# Reading a thioesterase-domain interface one change at a time

The target is a thioesterase domain-containing protein from Pseudomonadota, and the binder is a minibinder of 69 residues.

Target sequence: MAVESCENRHARLRLDVDHTHLSPGGTVSRPTMMLLADTAVYAAILSTMGAVVLSVTTNLNINFLRKPEPHRSLFGESKLMKVGKRLIVGKVIIYSEHDQEPVAHATCKYSIPPEPISSQDRC

Starting binder: SIFGVDPEKLIAKYEEMLKEYEDFTIADFIKEFEGMDDNYDMDLSPDSPGYKMMQIAKMKVMIELLKNQ

Here is the predicted structure of the unmutated complex.
Amino acid sequence: MAVESCENRHARLRLDVDHTHLSPGGTVSRPTMMLLADTAVYAAILSTMGAVVLSVTTNLNINFLRKPEPHRSLFGESKLMKVGKRLIVGKVIIYSEHDQEPVAHATCKYSIPPEPISSQDRC
Amino acid sequence: SIFGVDPEKLIAKYEEMLKEYEDFTIADFIKEFEGMDDNYDMDLSPDSPGYKMMQIAKMKVMIELLKNQ
């Protein structure tokens, strides 16, 4: 996966689909799309809060809306809907290259553990 | 935040961690999550077998962002 853009509360990831991402029937596997969605939310978290935040996915709900054409790139576009002290909620829309209609939509929850032992400056 | 800590050291740490996972593949992840319906609701446990692929993907994104800063 490659980060195409990221900024405060937003990210766009690209997945170049190859044979490892396909189901036996030659369609893009649903676990592959789920992985893209989760990772796209994570990229937005890093862009918003920095790489020191140890956030963990606790829940992901995904709707598979359309089958993407195999061998086209997929794009995960994420937005953080809530950035709390211990809870982050993000959404992701997955697009296939050259298609305007979403192929999947997801909501993702991340947990932020309490600050590390050596947190110096709480601010 | 950690951007003031030393991005090169953090990159090296995550690249070393990724070497421990280099035999784990997307195929292993896909096999674990076979049979997903049109709506799928996942509650993740750190102990789940699929957790590793999700961690691998996140470490790779972290490294990419640190290198591009």
């Amino acid at each position: 996966m490659a980060v195409e853009s990221c900024e405060n509360r937003h990210a766009r990831l690209r997945l170049d689909v190859d044979h490892t991402h396909l189901s036996p029937g030659g369609t893009v596997s649903r676990p592959t799309m789920m992985l893209l969605a989760d990772t796209a939310v994570y990229a937005a978290i890093l862009s918003t809060m920095g790489a020191v935040v140890l956030s963990v996915t606790t829940n992901l709900n995904i709707n598979f809306l359309r089958k993407p054409e195999p061998h086209r790139s997929l794009f995960g576009e994420s937005k953080l809907m809530k950035v709390g002290k211990r809870l982050i909620v993000g959404k992701v829309i997955i697009y296939s290259e050259h298609d305007q209609e979403p192929v999947a939509h997801a909501t993702c929850k991340y947990s932020i553990p309490p600050e590390p032992i050596s947190s110096q400056d709480r601010c | 935040s950690i951007f003031g800590v030393d991005p090169e050291k953090l990159i090296a740490k995550y690249e070393e961690m990724l070497k421990e996972y280099e035999d784990f593949t997307i195929a292993d992840f896909i096999k674990e999550f076979e049979g997903m319906d049109d709506n799928y609701d996942m509650d993740l446990s750190p102990d789940s077998p699929g957790y590793k692929m999700m961690q691998i993907a996140k470490m790779k994104v972290m490294i990419e962002l640190l290198k591009n800063q």

Everything here, structures and outcomes alike, is computed rather than measured: the verdicts are a model's predictions of binding, read from how it scores the interface.

1. The first design changes L to I at position 65, in the binder's third helix. The starting binder serves as the template, and its L65 sits against V3 and L46 of the target. After the change, the binder is predicted to hold on to the target about as tightly as the template does, so the template stays. I65 keeps both contacts and adds C6. Leucine and isoleucine are equally greasy and nearly the same size, which probably explains why so little changes.

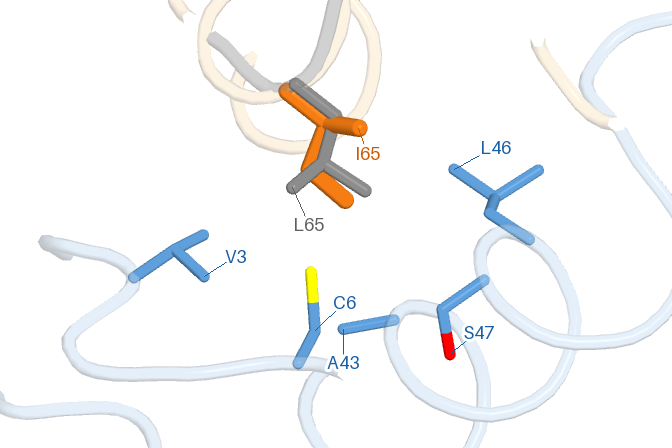
L to I at position 65, near V3, C6 and L46 of the target; the old side chain is gray, the new one orange and the target's residues blue. In every panel, a dashed line is a polar contact in that particular model; the text follows the consensus of the predictions, so the two can differ.

2. Next comes F to L at position 33, in the second helix, where the phenylalanine rests on the target's P31 and M34. With leucine there, binding to the target rises, per the model, and this design becomes the template. L33 touches only P31, so the gain doesn't come from more contact at this spot. The whole pose shifts: binder residues I2 and F3 now reach V3, C6 and A43, while I26 and I30 let go of T20 and H21. A smaller side chain may simply ease the fit here.

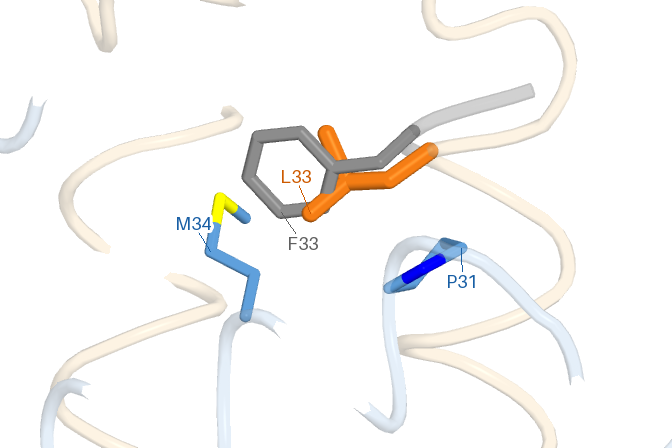
F to L at position 33, with P31 and M34 of the target.

3. This design makes two changes: F to W at position 29 and E to D at position 34. In the template, F29 lies on the target's P31 and L35, while E34, in the loop after the helix, only grazes P24 and P31. The consequence for complex formation is a large predicted loss, and the template is kept. W29 touches P31, M34 and L35, so contact isn't what is missing, while D34 has no steady partner. Tryptophan's extra bulk may be hard to accommodate, but the two changes came together and can't be separated.

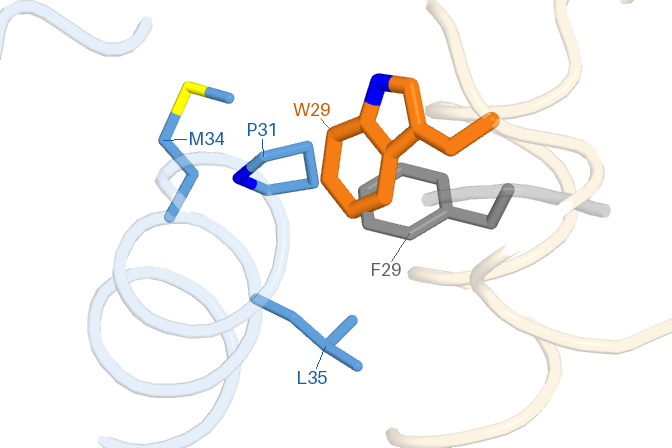
F to W at position 29, with P31, M34 and L35 of the target.

4. Now E to M at position 34 alone, replacing that same loosely placed glutamate. The change is expected to leave affinity for the target intact, and the template stays. M34 of the binder settles against the target's P24, a greasy contact the glutamate lacked. Since glutamate made no firm contact, there was probably little to lose, and one new contact near the edge adds nothing the model rewards.

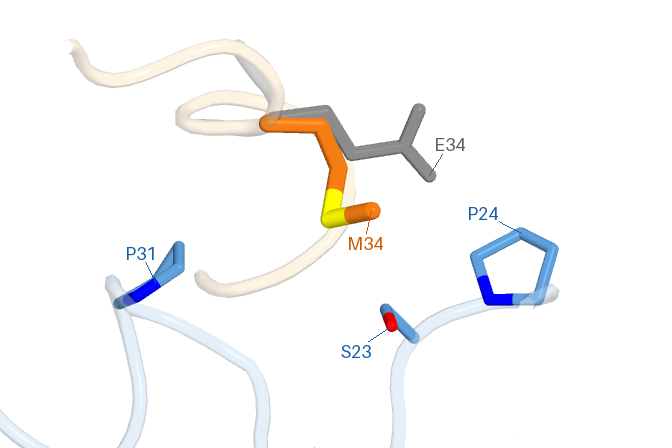
E to M at position 34, with S23, P24 and P31 of the target.

5. The next change is F to K at position 3, in the binder's opening loop. The phenylalanine packs against C6, A43 and L46 of the target. Per the run, the swap appears to be neutral for predicted binding, and the template carries on. K3 makes only glancing contact with C6, L46 and S47, as might be expected of a charged side chain beside greasy neighbors. I2 of the binder moves onto L46 and S47, which may make up for the loss.

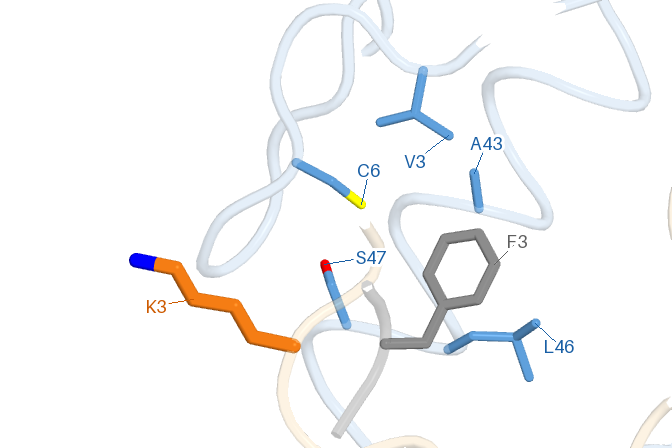
F to K at position 3, with V3, C6, A43, L46 and S47 of the target.

6. Two changes again: K to L at position 13, in the first helix, and N to D at position 39, at the start of the binder's strand. K13 lies along the target's V53, and N39 hydrogen-bonds to N61 and N63. With both in place, the binder likely binds as before, in the model's view, and the template is unchanged. L13 still covers V53. D39 gives up both asparagine partners, but its backbone now bonds to R30. The contacts around R30 are reshuffled, with binder D38 gaining a backbone bond to it and M36 losing its own, so gains and losses may roughly cancel.

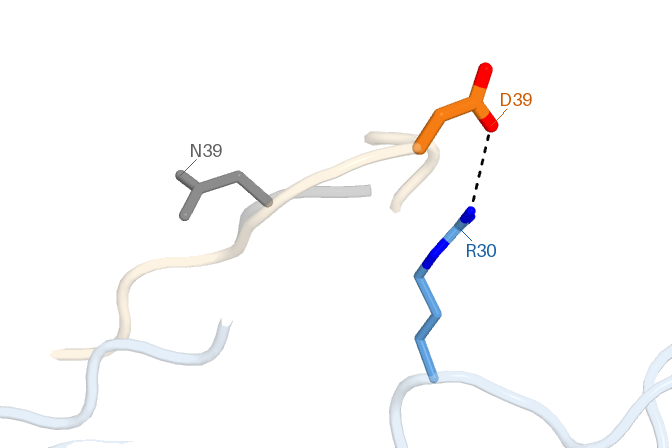
N to D at position 39, with R30 of the target and the old binder laid onto the new pose.

7. This design pairs G to P at position 4 with D to N at position 41. G4 touches nothing steadily, while D41, on the strand, hydrogen-bonds to the target's N59 and N61. After these changes, the binder is predicted to hold on to the target more tightly than the template does, and it becomes the new template. P4 still has no steady contact, and N41 keeps only N59. The pose shifts too, returning I26 to T20 and I30 to H21. Removing a negative charge beside neutral asparagines may help, but the pair can't be split.

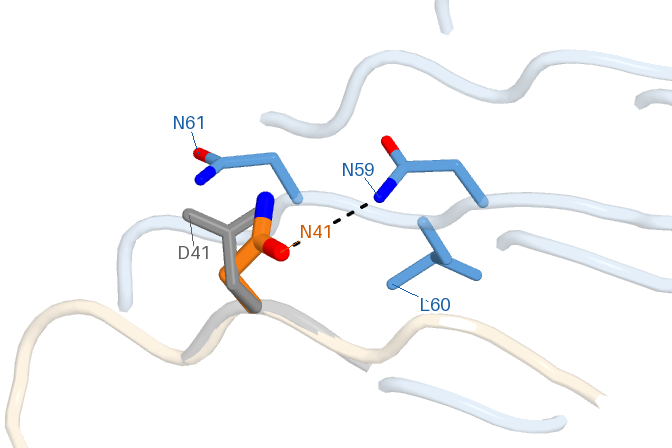
D to N at position 41, with N59, L60 and N61 of the target.

8. Here S becomes D at position 1 and L becomes N at position 33. S1 merely brushes the target's V52, and L33 sits on P31. Binding to the target drops sharply, per the model, and the template stays. D1 finds no steady contact, yet N33 still rests on P31, and M54 of the binder even gains M34. The contacts don't explain so large a loss, nor do they show which change is responsible.

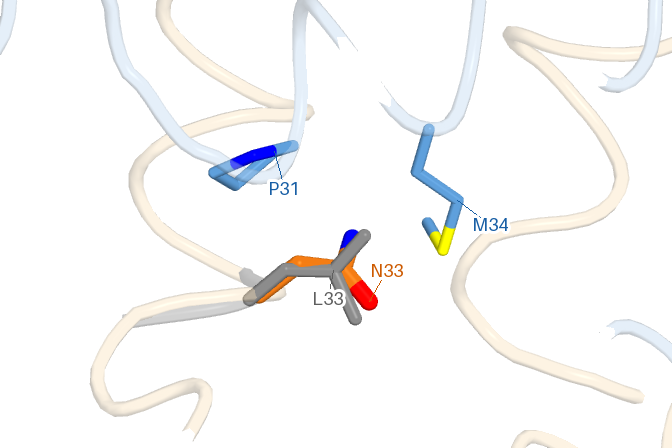
L to N at position 33, with P31 and M34 of the target.

9. The next pair is I to N at position 2 and D to A at position 37. I2 packs against the target's V52, and D37 bonds to R30 through its backbone. The consequence for complex formation is no predicted difference, so the template is kept. A37 retains the backbone bond, which fits with the aspartate side chain having had no contact of its own. N2 moves to V3 and C6, and the pose shifts, with F3 of the binder gaining contacts as the second helix loses some.

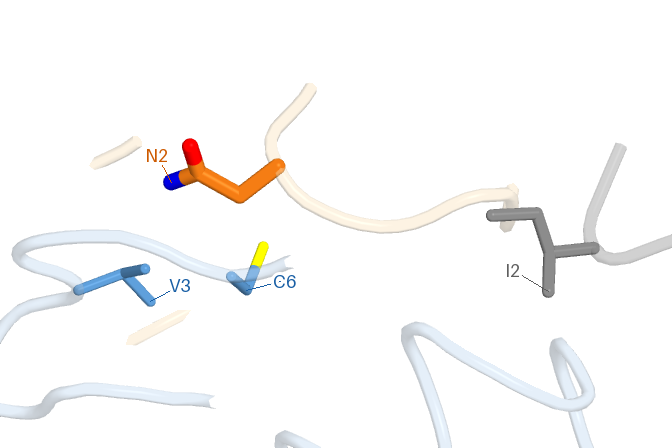
I to N at position 2, with V3 and C6 of the target and the old binder laid onto the new pose.

10. L to Y at position 44 falls near the end of the binder's strand. The leucine covers T57, and its backbone pairs with T58. The change is expected to leave affinity for the target intact, and the template remains. Y44 keeps both interactions and spreads onto T58 as well, as a larger side chain can. Elsewhere M42 of the binder lets go of M34, which may offset the extra contact.

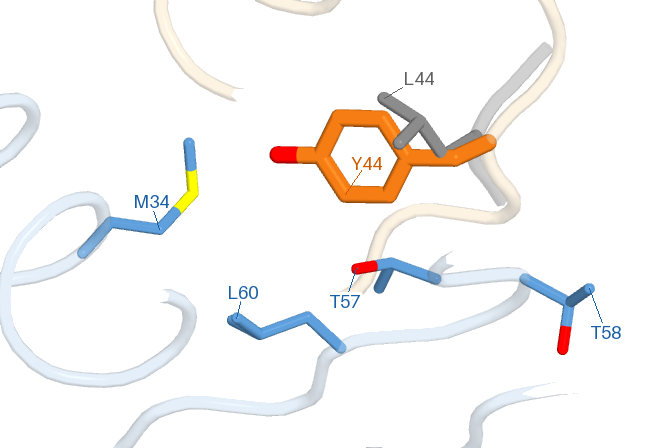
L to Y at position 44, with M34, T57, T58 and L60 of the target.

11. Back to position 29, this time F to V on its own. In the template, the phenylalanine packs against P31, M34 and L35. Per the run, the change appears to compromise predicted binding badly, and the template stands. V29 reaches none of those residues steadily, and M36 of the binder loses M34 too. Valine is much smaller and has no aromatic ring, so it probably leaves this greasy patch uncovered.

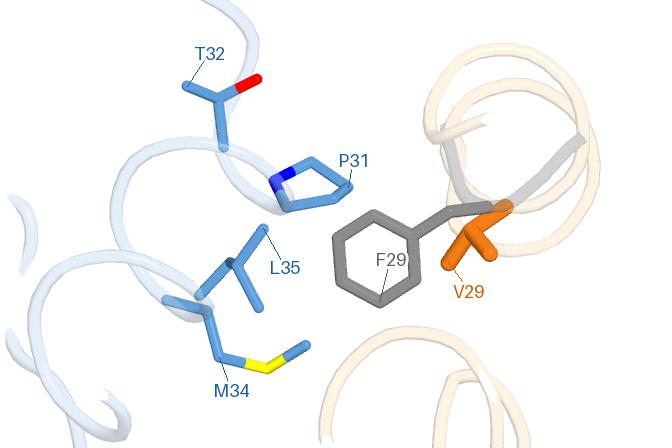
F to V at position 29, with P31, T32, M34 and L35 of the target.

12. M to V at position 53 trims a side chain in the third helix that rests on the target's L35. The shortened binder residue likely leaves binding as it was, by the model's estimate, and the template doesn't change. V53 still touches L35. One greasy side chain replaces another, and the only listed contact survives, which is probably enough here.

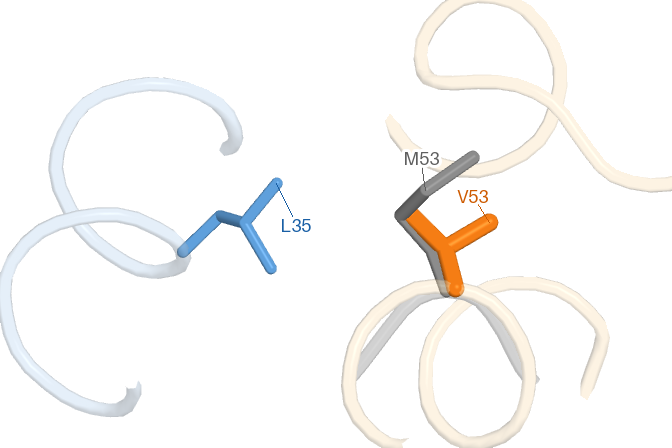
M to V at position 53, with L35 of the target.

13. Position 33 returns with L to S, in place of the leucine that lies on P31. The binder is predicted to hold on to the target about as tightly as the template does, which therefore stays. S33 still touches P31, while N41 of the binder swaps its bond to N59 for one to N61. A small polar side chain seems tolerable here, so the loss seen with asparagine and the S1 change can't be put down to polarity alone.

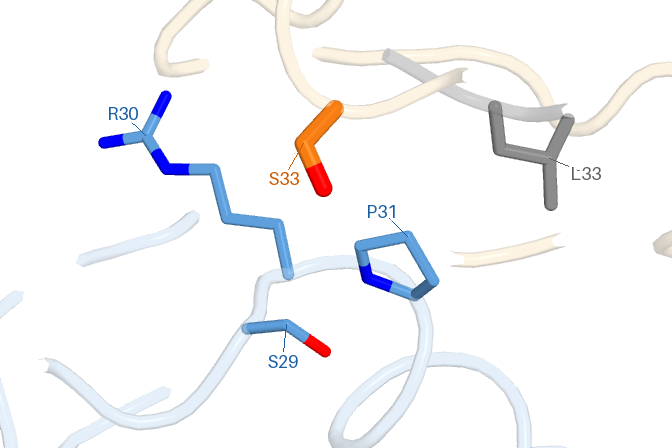
L to S at position 33, with S29, R30 and P31 of the target and the old binder laid onto the new pose.

14. L to F at position 10 enlarges a side chain in the first helix that only skims the target's A51. Binding to the target holds steady, per the model, and the template is retained. F10 reaches Y42, L46 and V53, a real greasy contact made possible by its size. But the pose shifts, and the second helix gives up T20, M34 and H21, which may cancel the benefit.

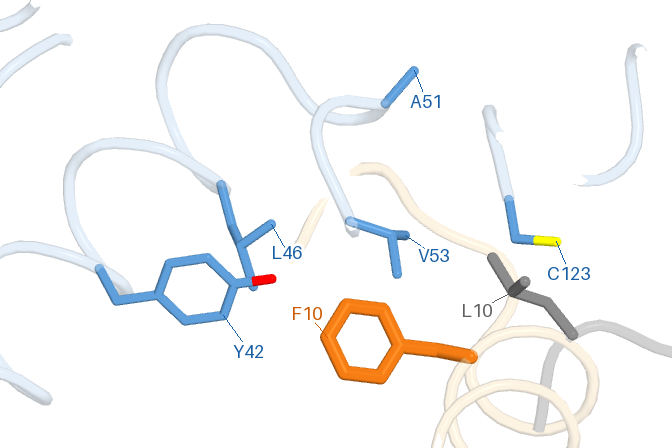
L to F at position 10, with Y42, L46, A51, V53 and C123 of the target.

15. N to S at position 39 replaces the asparagine that hydrogen-bonds to N61 and N63. For complex formation, the consequence is a large predicted loss, and the template goes on unchanged. S39 keeps N63 but not N61. Lost bonds alone are a thin explanation, since aspartate gave up both, alongside K13L, without a predicted cost. Serine's shorter side chain may matter more, as aspartate is close to asparagine in size.

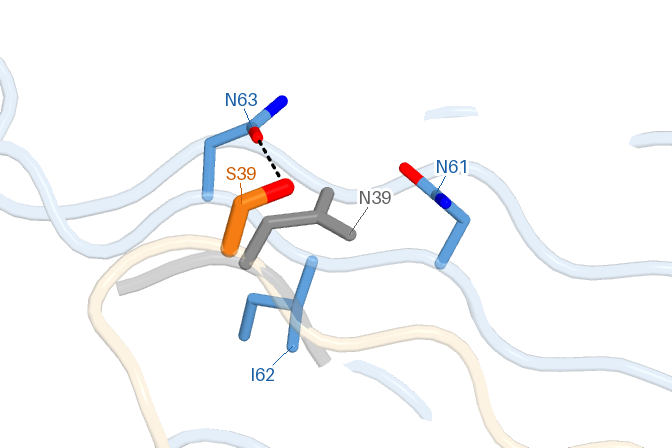
N to S at position 39, with N61, I62 and N63 of the target.

16. D to N at position 43 changes another strand residue, one whose side chain hydrogen-bonds to the target's N59. The change is expected to raise affinity for the target, and this design becomes the template. N43 keeps the bond to N59, and its neighbor L44 gains contact with T58. A neutral side chain may suit neutral N59 better than a charged one does.

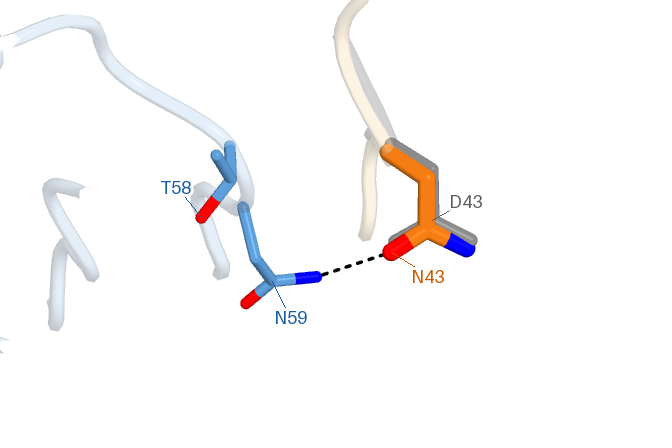
D to N at position 43, with T58 and N59 of the target.

17. D to P at position 38 targets the loop just before the strand. The aspartate forms a salt bridge with the target's R30, and its backbone pairs with F64. Per the run, the change appears to weaken predicted binding severely, and the template is kept. P38 only grazes R30, I62 and F64. Proline has no charge to offer R30 and can't supply a backbone NH, so both interactions probably go for plain chemical reasons.

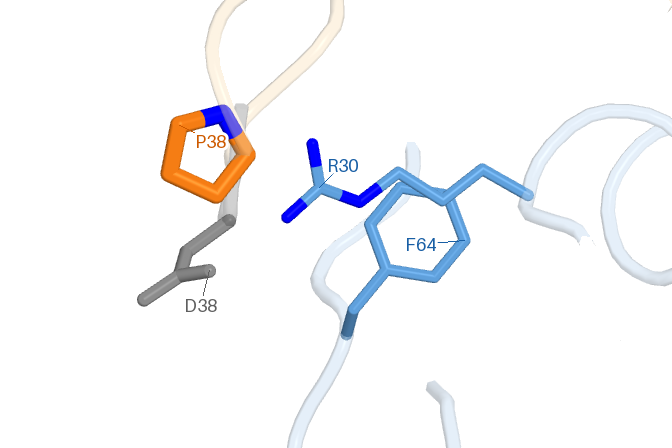
D to P at position 38, with R30 and F64 of the target.

18. The same D to P at position 38 now comes with P to G at position 4, undoing the earlier proline, which in the template touches V52. The binder likely binds much more loosely, according to the model, and the template stays. G4 has no steady contact, and P38 again loses the salt bridge and the backbone pairing. The change at 38 was already costly alone, so this result says little about glycine at 4.

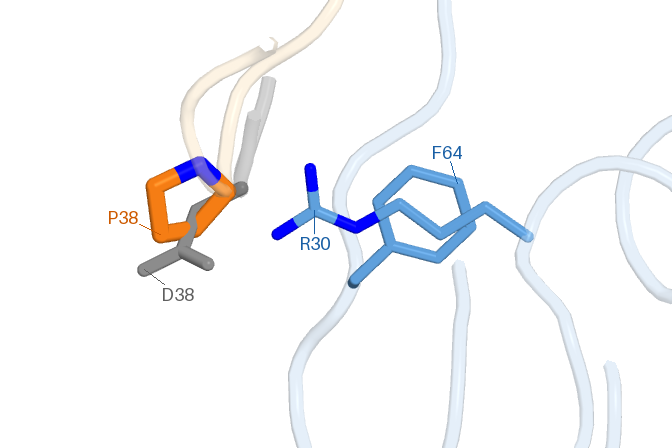
D to P at position 38, made together with P to G at position 4, with R30 and F64 of the target.

19. This design changes M to K at position 36 and Y to D at position 40. M36 packs against R30, P31, M34 and F64 and bonds to R30 through its backbone; Y40 covers M34 and pairs with I62 through its backbone. The binder is predicted to hold on to the target far more loosely than the template does, which stays in place. K36 has no steady contact, and D40 keeps the I62 pairing but loses M34. Putting charges where greasy side chains sat, one of them a positive charge near R30, probably hurts, though the share of each is unknown.

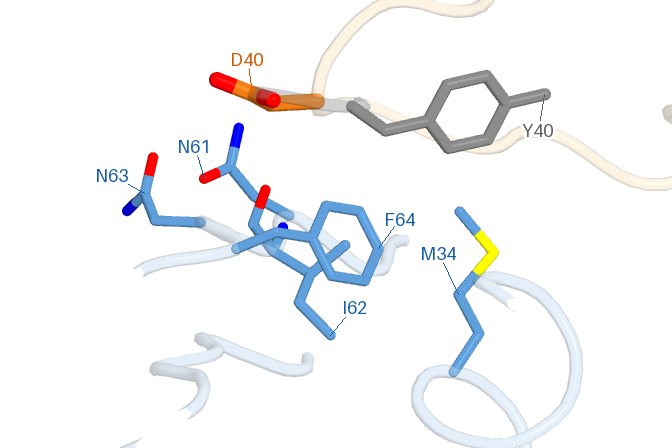
Y to D at position 40, with M34, N61, I62, N63 and F64 of the target.

The best design overall is the one set at position 43. It carries four changes from the start, F33L, G4P, D41N and D43N, and its predicted binding is far better than the starting binder's.

Final binder: SIFPVDPEKLIAKYEEMLKEYEDFTIADFIKELEGMDDNYNMNLSPDSPGYKMMQIAKMKVMIELLKNQ

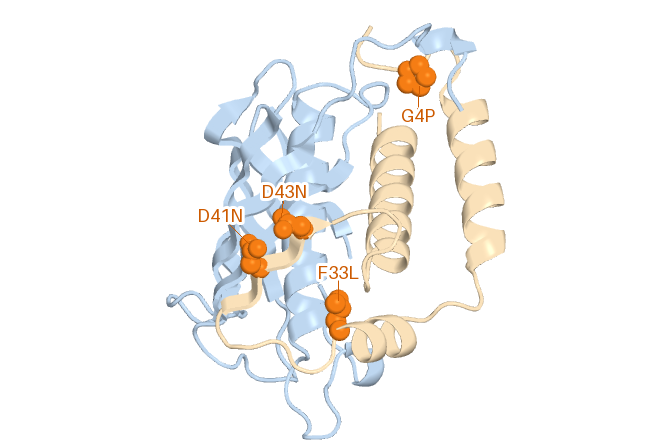
The whole final complex, with the target in pale blue, the binder in pale orange and the side chains that differ from the start as orange spheres.

What does this target want from a binder? The predictions favor an aromatic phenylalanine at 29, over the target's P31, M34 and L35. Valine there is too small to reach them, and tryptophan also fared badly, though alongside another change. Position 38 wants an aspartate to meet R30, and proline should be avoided. Greasy side chains at 36 and 40 look worth keeping around M34, with the caution that they were only changed together.

Along the strand, the target's N59, N61 and N63 favor side chains that can hydrogen-bond. Asparagine is the predicted choice at 43 and probably at 41, where the evidence is tied to the proline at 4. At 39, asparagine serves well and serine doesn't, while aspartate was tolerated next to a second change.

Other places are more forgiving. Position 33 favors leucine over phenylalanine and accepts serine; asparagine there came with a large loss, but not alone. Positions 53 and 65 accept a swap of one greasy side chain for another, and positions 3, 10, 34 and 44 each took a quite different residue with no predicted penalty. The third helix's K58, which forms a salt bridge with the target's D38, was never changed, so its importance is only a reasonable guess.

The broader lesson is that adding contacts didn't reliably improve the prediction. The gains came from a smaller side chain at 33, from the paired changes at 4 and 41, and from removing a charge at 43, while the key contacts at 29 and 38 stayed in place.